Engineer: The target is an LRAT domain-containing protein from Bdelloidea, possibly a single domain of it: MPSQAFFLSQRLPHTHNQQGLNSLYNQRITSLQEYRRPLEVQPIAGFDVAGKLNQWGINHRGQVATLQNGERFLVHKGPGFGHSSQTVVVDANHMSRKWTPHGSSMQPGSQSSGLGDLVRAGGKNYKTFTNNCIHGACQIKERFQKGK

The starting minibinder is: MSRRRIRLRRRRSRTYNSDGEEVEIYLYSYSSDDESALYEDPDEVIERDGNVNVKPISTKTDGDVEVEDMEVEVEQ

This is the structural model for those sequences.
Amino acid sequence: MPSQAFFLSQRLPHTHNQQGLNSLYNQRITSLQEYRRPLEVQPIAGFDVAGKLNQWGINHRGQVATLQNGERFLVHKGPGFGHSSQTVVVDANHMSRKWTPHGSSMQPGSQSSGLGDLVRAGGKNYKTFTNNCIHGACQIKERFQKGK
Amino acid sequence: MSRRRIRLRRRRSRTYNSDGEEVEIYLYSYSSDDESALYEDPDEVIERDGNVNVKPISTKTDGDVEVEDMEVEVEQ
């Protein structure tokens, strides 16, 4: 018998065209949850560099937004992401199991926010030391919590 | 050495946020044709989107929306 996930996916086909994307990026976000994952770094002589960096708080970070329609999306920033904007959006159902939630989920500020607002806050450009994924995740959170 | 192929769908367009500012859309999801995609990290594919290791499979335009299916090999 088909699962409830099957029926829910059939109800959300509108994201394929321009009107659907406009609507999606302007849906009200009802909560935001920071997620983190280890960096993809090759071991050196058996030493787990990624594990040590993660232990030191150096990892990939992003924000998972829950929309009013129940859909969830990861908003995060990274080197080589996209082309004209390095803050991108990923269907949260397709996040790897390496992502784990961090902290409590957050509620919106005085004005509602949409994915377009979060992408704008994350910014177009990635800089390893001054504008990285940690800065992006913080800027997205601040925009969501403060509103306009 | 095991290699898996991951197919990603990127939707690219533009929209406007709540302040009327233009925003670039880069929306990624797994292709329905790649069952193993559930175990792989789209961030690895997204990180390679801007280089030569990403092989476009098809490009389609629906109005102003560019839909591109892409394939990349990853090691397990």

Analyst: All structures and binding outcomes here are computed, not measured.

Engineer: The first trial is Ser13Glu + Asp49Pro + Asp64Gln. Binder Ser13 hydrogen-bonds to target Gln18, while Asp49 and Asp64 graze the target's His83 and Gln18. True or false: the binder no longer binds as well as the starting design, our reference.

Analyst: True, it is predicted to bind less well. Glu13 switches to target Leu21 and Tyr25, Gln64 rests on target Gln18, and Pro49 has no lasting contact. Losing the salt bridge from binder Asp19 to target Lys148 may contribute.

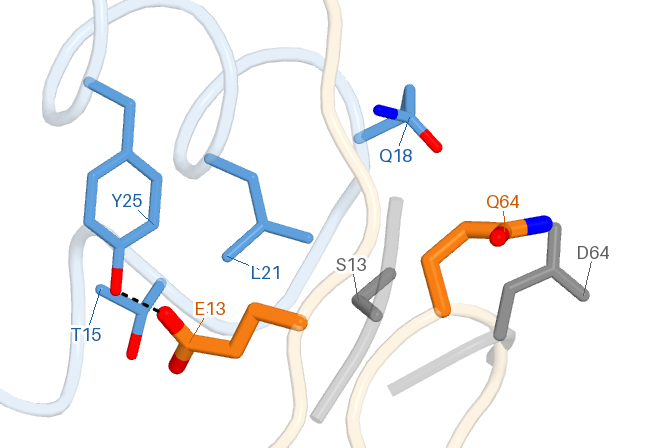
Ser13Glu and Asp64Gln near target Gln18, Leu21 and Tyr25, with old side chains gray, new ones orange and target residues blue. In every panel, a dashed line is a polar contact in that particular model; only those that persist from model to model count as bonds in the text.

Engineer: Should Glu21Tyr + Glu24Leu + Tyr30Thr go into affinity maturation? Glu21 forms a salt bridge with target Arg120, Glu24 hydrogen-bonds to target Ser84, and Tyr30 lies against target His94.

Analyst: No; predicted binding falls sharply, with no reliable placement of the binder. Removing two carboxylates and an aromatic ring may strip too much from one strand.

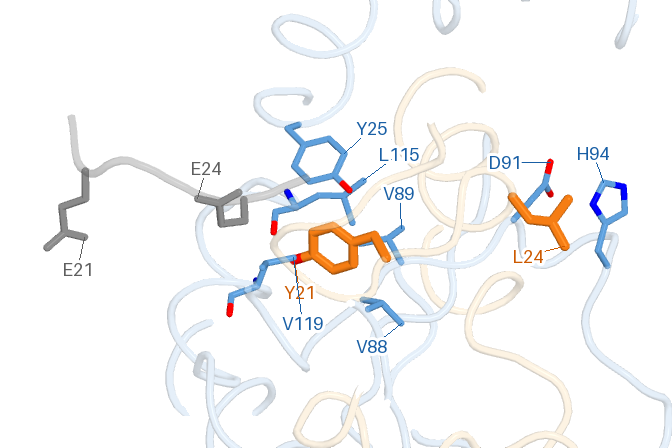
Glu24Leu and Glu21Tyr overlaid on the reference pose, with target Tyr25, Val88, Val89 and Val119.

Engineer: How would Asn17Arg + Glu22Met + Glu24Arg change engagement? Asn17 sits against target Gly116 and hydrogen-bonds to Asp117 beside it. Glu22's backbone bonds to target Arg120, and Glu24 to target Ser84.

Analyst: It greatly weakens predicted engagement, leaving no dependable pose. Arginine could in principle pair with target Asp117, but may be too long for asparagine's niche.

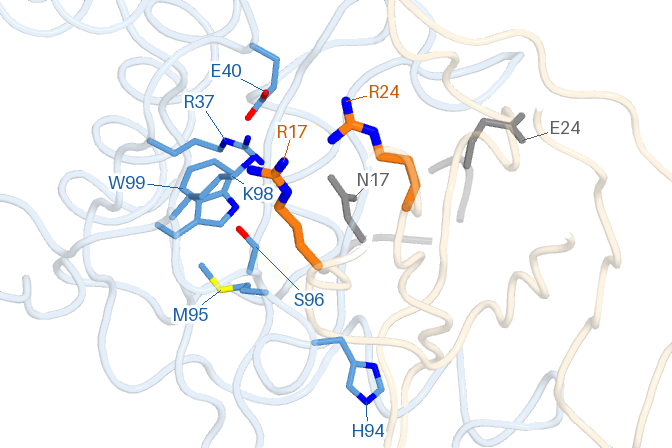
Asn17Arg and Glu24Arg overlaid on the reference pose, with target Arg37, Glu40 and Trp99.

Engineer: Take Glu22Asn + Glu24Arg + Glu47Met, where the glutamates contact the target's Arg120, Ser84 and Phe81 respectively. True or false: binding falls below the reference's.

Analyst: True, far below in the prediction, and the binder's position is uncertain. Replacing Glu24 is a recurring suspect, though removing several negative charges could also matter.

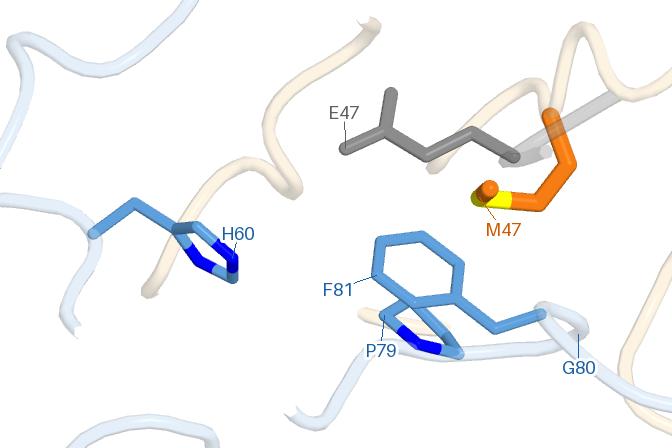
Glu47Met beside target Pro79, Gly80 and Phe81.

Engineer: Should Ser18Thr + Glu47Gly + Asp49Glu go forward? Ser18 hydrogen-bonds to target Asp117 through backbone and side chain, Glu47 leans on target Phe81, and Asp49 brushes target His83.

Analyst: Yes; the set is predicted to boost binding and becomes the reference. Thr18 keeps both bonds and adds packing against target Asp117, plausibly through its extra methyl group. Gly47 only skims the target and Glu49 has no stable contact. Binder Tyr28 and Leu38 also gain bonds to the backbone of target Phe81 and Arg97, so the credit can't be assigned to one edit.

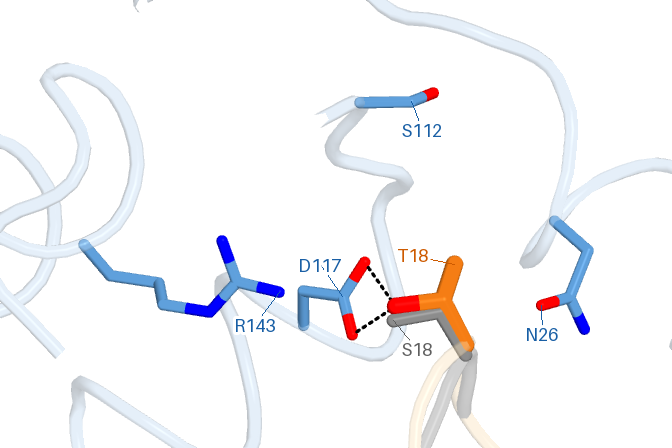
Ser18Thr with target Asn26, Ser112, Asp117 and Arg143.

Engineer: What would Leu38Glu + Gly47Glu + Thr59Val do to engagement? Leu38 pairs backbones with target Arg97, Gly47 skims target Pro79 to Phe81, and Thr59 has no regular partner.

Analyst: Modelled engagement is much weaker. Glu38 and Glu47 form salt bridges with the target's Arg97 and Arg37, while Val59 stays free. But the backbone pairing goes, and binder Asp41 and Pro42 lose contacts. The new charge pairs may come at the expense of a better fit.

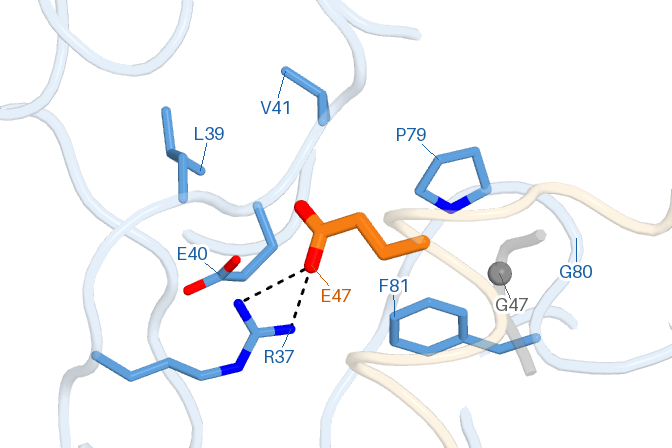
Gly47Glu with target Arg37, Glu40 and Phe81.

Engineer: Next is Leu8Ile + Ser36Asp + Leu38Glu. Only Leu38 has a steady contact, its backbone bond to target Arg97. True or false: this binds less well than the reference.

Analyst: True, predicted binding drops. None of the new residues holds the target, and binder Asp41 loses its bond to target Ser96. Both trials with Glu38 lose the backbone pairing, suggesting that leucine better positions this segment.

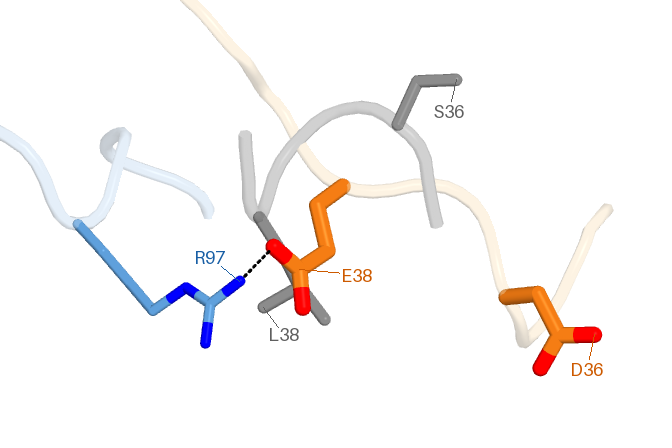
Leu38Glu and Ser36Asp with target Arg97.

Engineer: Does Thr18Ser + Ile25Phe + Ile46Lys belong in the maturation round? Thr18 bonds to target Asp117, Ile25 nestles against target Leu21 and Tyr25, and Ile46 grazes target Gly80 and Phe81.

Analyst: No; it is expected to undermine binding badly, and no clear pose emerges. Serine at 18 is compatible with the starting complex, so suspicion falls on phenylalanine's bulk or lysine's charge.

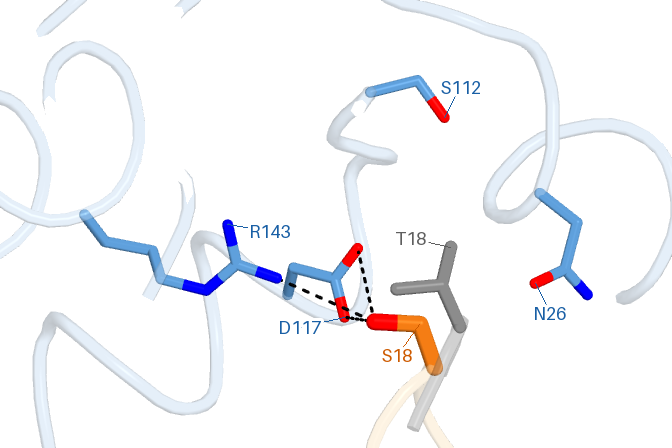
Thr18Ser with target Asn26, Asp117 and Arg143.

Engineer: How would Tyr30Phe + Gly47Asp + Lys60Asn affect engagement? Tyr30 packs against target His94 and bonds to it through the backbone. Gly47 is barely in contact, and Lys60 has no steady partner.

Analyst: They weaken it in the prediction. Phe30 keeps the packing but loses the bond, and neither Asp47 nor Asn60 engages. That bond doesn't use tyrosine's hydroxyl, so any effect of removing the hydroxyl is probably indirect.

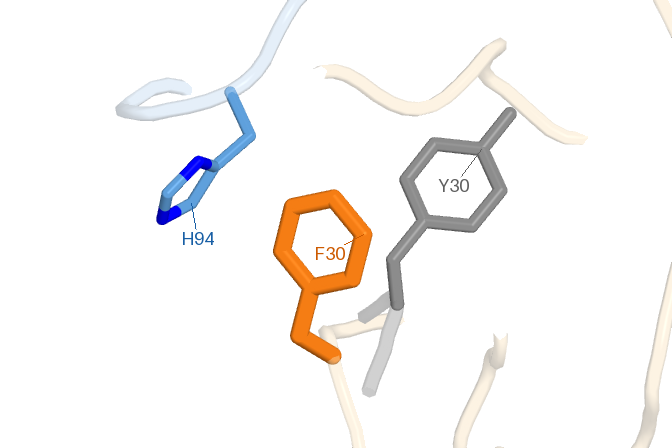
Tyr30Phe beside target His94.

Engineer: Consider Asn17Arg + Tyr26Glu + Val65Ala. Asn17 bonds to target Asp117. Tyr26 covers the target's Gly82 to Ser85 loop and Val88, and pairs backbones with its Val89. Val65 touches the target's Asn17, Gln18 and Leu21. True or false: the binder no longer matches the reference.

Analyst: True; predicted binding is far poorer, without a trustworthy pose. Glutamate and alanine offer less nonpolar surface than the residues they replace, and Arg17 may again fit badly.

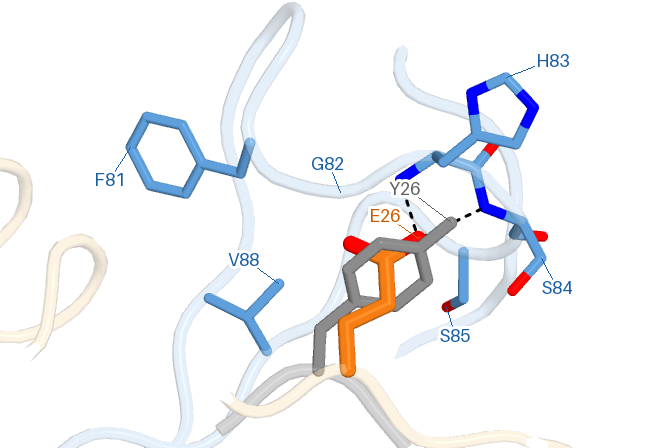
Tyr26Glu with target Gly82, His83, Ser84 and Val88.

Engineer: Should we adopt Asp19Thr + Val23Gln + Lys60Asn? Asp19 pairs with target Lys148 but sits near the like-charged target Asp117. Val23 fits against target Gly116 and Val119, and Lys60 is free.

Analyst: No; computed binding suffers heavily, and the binder finds no convincing position. A longer, polar glutamine probably suits valine's snug site poorly, though the lost salt bridge could contribute.

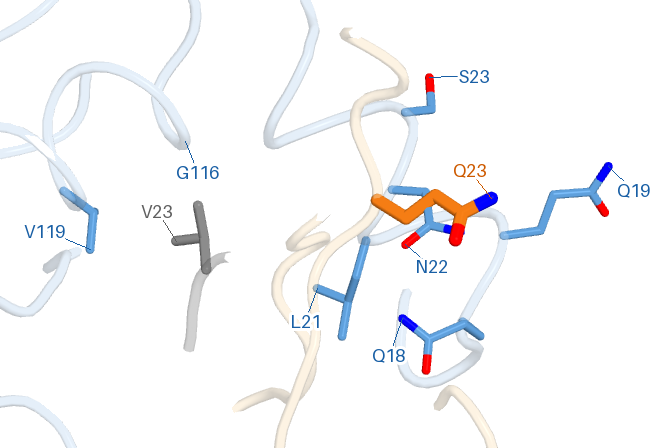
Val23Gln overlaid on the reference pose, with target Leu21, Gly116 and Val119.

Engineer: How does engagement respond to Ser13Tyr + Ala37Val + Asp43Glu? Ser13 bonds to target Gln18, and Ala37 brushes target His94 to Ser96. Asp43 pairs with target Arg37 and touches its His76 and Phe81.

Analyst: It is predicted to weaken greatly. Tyr13 spreads across target Gln18, Leu21, Asn22 and Tyr25, yet binder residues 14 to 16 lose their hydrogen bonds to that helix. The ring may wedge the strand away. Glu43 trades the salt bridge for contact with target Glu40, and Val37 disengages.

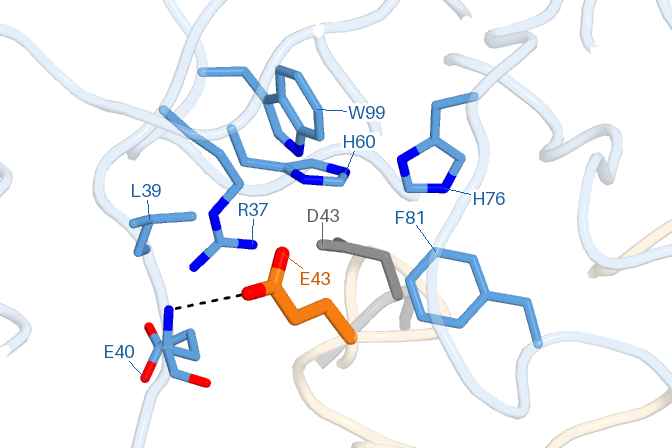
Asp43Glu with target Arg37, Glu40, His76 and Phe81.

Engineer: Now Arg10Lys + Tyr26Val + Asp43Lys. Arg10 grazes target His83, Tyr26 hydrogen-bonds to target His83 and Ser84, and Asp43 pairs with target Arg37. True or false: binding slips below the reference's.

Analyst: True, it binds less well in the prediction, and the pose shifts. Lys10 bonds to target His83. Val26 keeps the backbone pairing with target Val89 but loses the loop hydrogen bonds, presumably for lack of reach and a hydroxyl. Lys43 touches target Phe81 but cannot form a salt bridge with an arginine.

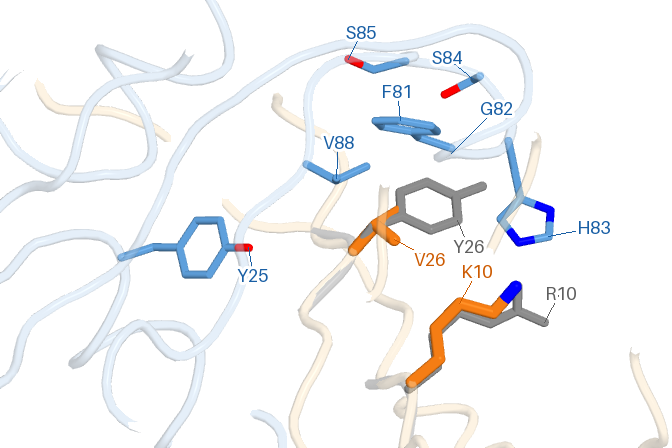
Tyr26Val and Arg10Lys with target Gly82, His83, Ser84 and Val88.

Engineer: Is Glu21Gly + Leu27Ile + Leu38Arg worth carrying forward? Glu21 rests on target Arg120, Leu27 on target Phe73 and Val89, and Leu38 pairs backbones with target Arg97.

Analyst: No; expected binding drops steeply, with no settled pose. Glycine may loosen the strand, isoleucine branches differently, and Arg38 could repel target Arg97. This trial can't separate those possibilities.

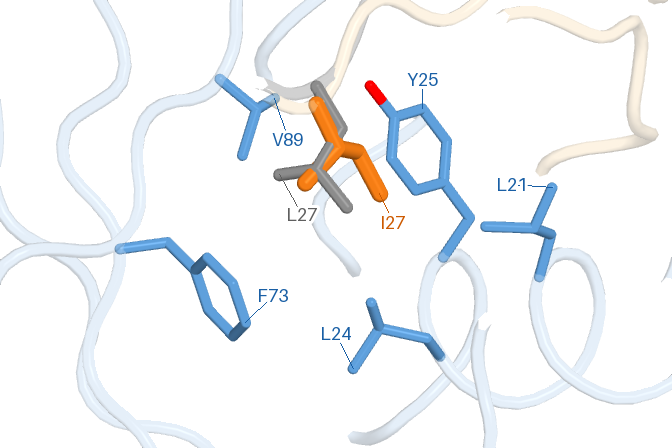
Leu27Ile with target Leu24, Phe73 and Val89.

Engineer: How would Asn17Trp + Glu22Gln + Tyr26Met alter engagement? Asn17 bonds to target Asp117, Glu22's backbone to target Arg120, and Tyr26 to the target loop around Ser84.

Analyst: Predicted engagement is far weaker, and the placement is unreliable. Tryptophan may crowd position 17, as arginine might, while methionine lacks tyrosine's ring and hydroxyl.

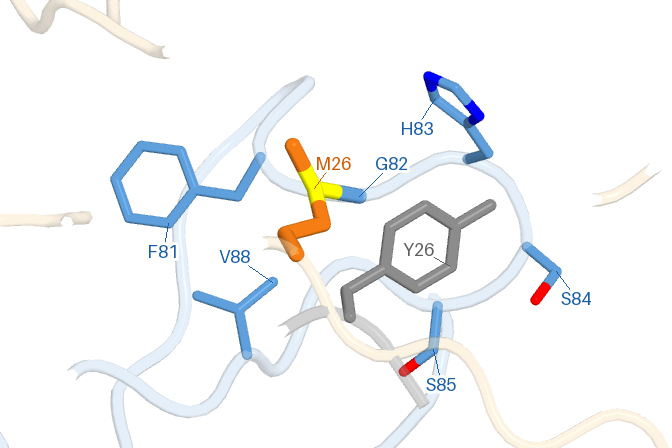
Tyr26Met with target Gly82, His83, Ser84 and Val88.

Engineer: Take Glu24Asn + Tyr39Ser + Val67Ser. Glu24 bonds to target Ser84 and touches Ser85 beside it, Tyr39 skims target Ser96 to Lys98, and Val67 meets target His16. True or false: this binds less well than the reference.

Analyst: True, much less well as modelled, with no credible pose. Even a polar replacement for Glu24 may lack the necessary reach or charge, although the serines also remove packing surface.

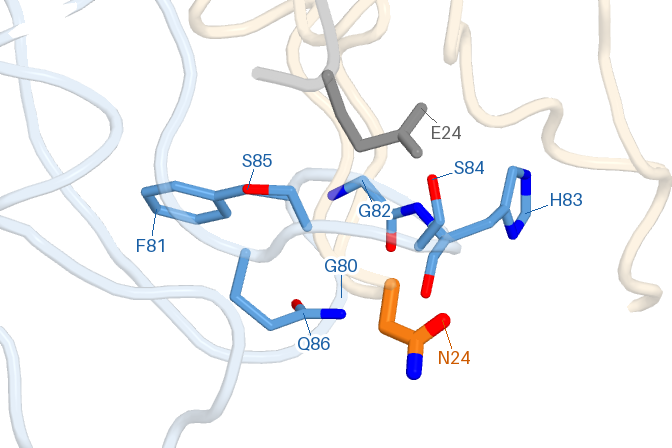
Glu24Asn overlaid on the reference pose, with target His83, Ser84 and Ser85.

Engineer: Should Val23His + Lys60Arg + Asp62Leu enter the maturation round? Val23 contacts target Gly116 and Val119, Lys60 has no lasting partner, and Asp62 touches target Asn17.

Analyst: No; it is predicted to damage binding severely, leaving the pose in doubt. Histidine, like glutamine, is larger and more polar than valine, which supports the idea of a tight, nonpolar site.

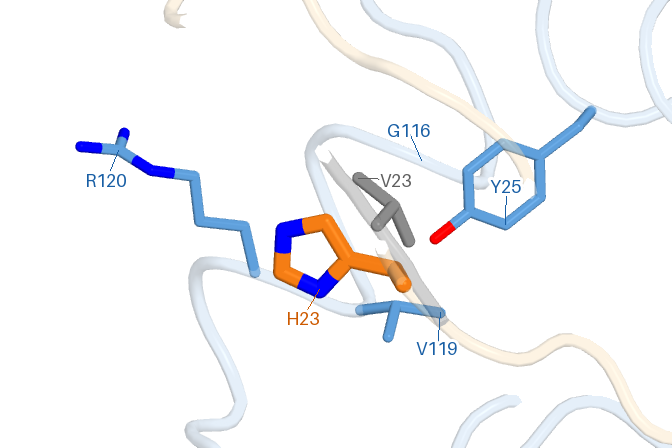
Val23His with target Tyr25, Gly116, Val119 and Arg120.

Engineer: How would Val45Ile + Gly47Glu + Lys60Val change engagement? Val45 and Lys60 make no steady contact, and Gly47 skims target Pro79 to Phe81.

Analyst: It strengthens predicted engagement, giving a new reference. Glu47 rests on target Phe81, binder Thr18 gains a bond to target Arg143, and binder Ile25 reaches target Val89. Those last two gains also appear in weaker designs, as does Glu47, so the contacts don't explain the result. Ile45 and Val60 stay off the target and might help the binder's own fold.

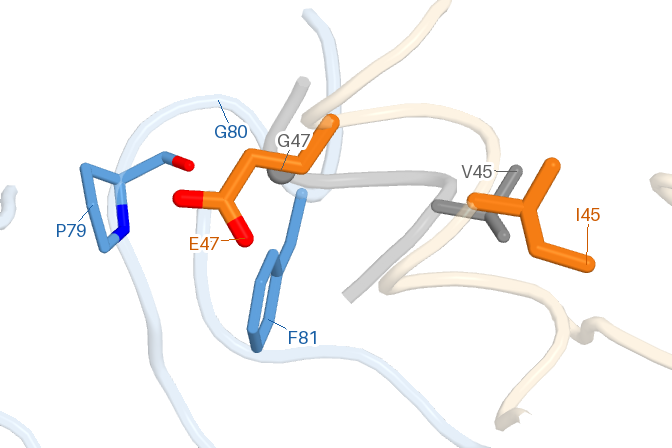
Gly47Glu and Val45Ile with target Pro79, Gly80 and Phe81.

Engineer: Consider Arg11Lys + Glu21Leu + Ser29Val. Arg11 lies against target His16, Glu21 forms a salt bridge with target Arg120, and Ser29 brushes target Asp91 and His94. True or false: the binder no longer binds as well as the reference.

Analyst: True; predicted binding is far weaker and the pose moves. Lys11 turns to target Thr15 and Leu21, and Val29 just grazes target His94. The binder's Leu21 still touches target Arg120 but offers no charge, and binder Asn17 loses its hold on target Gly116 and Asp117. The salt bridge may help anchor that turn.

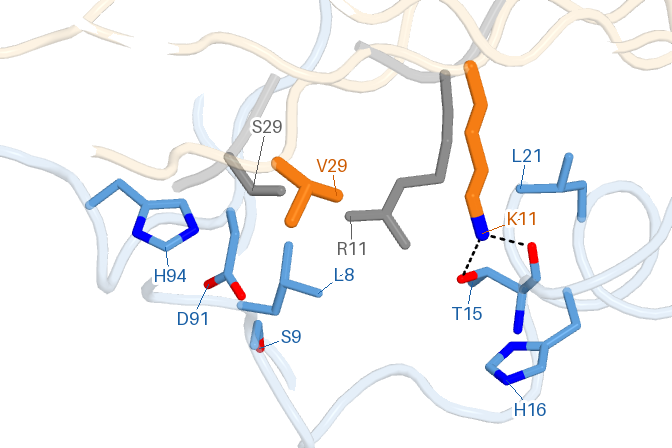
Arg11Lys and Ser29Val with target Thr15, His16, Leu21 and His94.

Engineer: Which design comes out best overall?

Analyst: The one carrying Ser18Thr + Val45Ile + Asp49Glu + Lys60Val, with position 47 back to its original glutamate. Its predicted binding is far better than the start's, and its interface is modelled with confidence: MSRRRIRLRRRRSRTYNTDGEEVEIYLYSYSSDDESALYEDPDEIIEREGNVNVKPISTVTDGDVEVEDMEVEVEQ

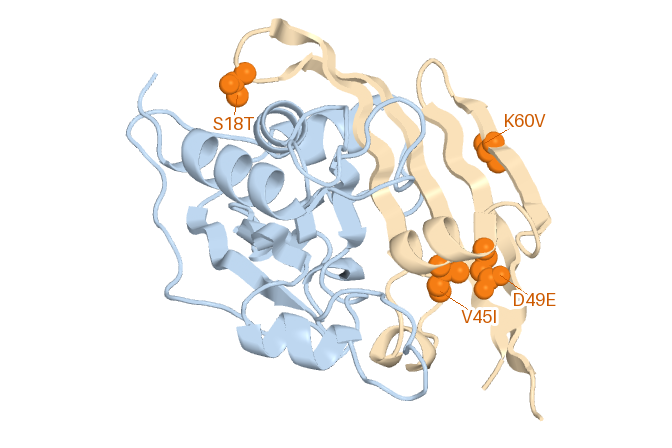
The final complex, with the target pale blue, the binder pale orange and side chains that differ from the start as orange spheres.

Engineer: What does this target want from a binder?

Analyst: The predictions favor a strand that pairs with the target's Val89 and Asp91 through binder Tyr26 and Tyr28. They favor compact nonpolar side chains at binder 23, 25 and 27, facing target Val119, Tyr25 and Phe73. Tyrosine at 26 and glutamate at 24 suit the target's Ser84 loop, and tyrosine at 30 suits its His94.

Around the target's Asp117 and Arg120, they favor the binder's small hydrogen-bonding Asn17 and Thr18 and its acidic Glu21. On the other flank, binder Leu38 pairs backbones with target Arg97, Asp43 bonds to target His76, and Glu44 meets target Arg37 and Lys98.

They disfavor larger residues at binder 13, 17 and 23, loss of the glutamates at 21 and 24, charge at 38, and new contacts that displace backbone hydrogen bonds. Since every trial combines edits, each of these preferences is an inference.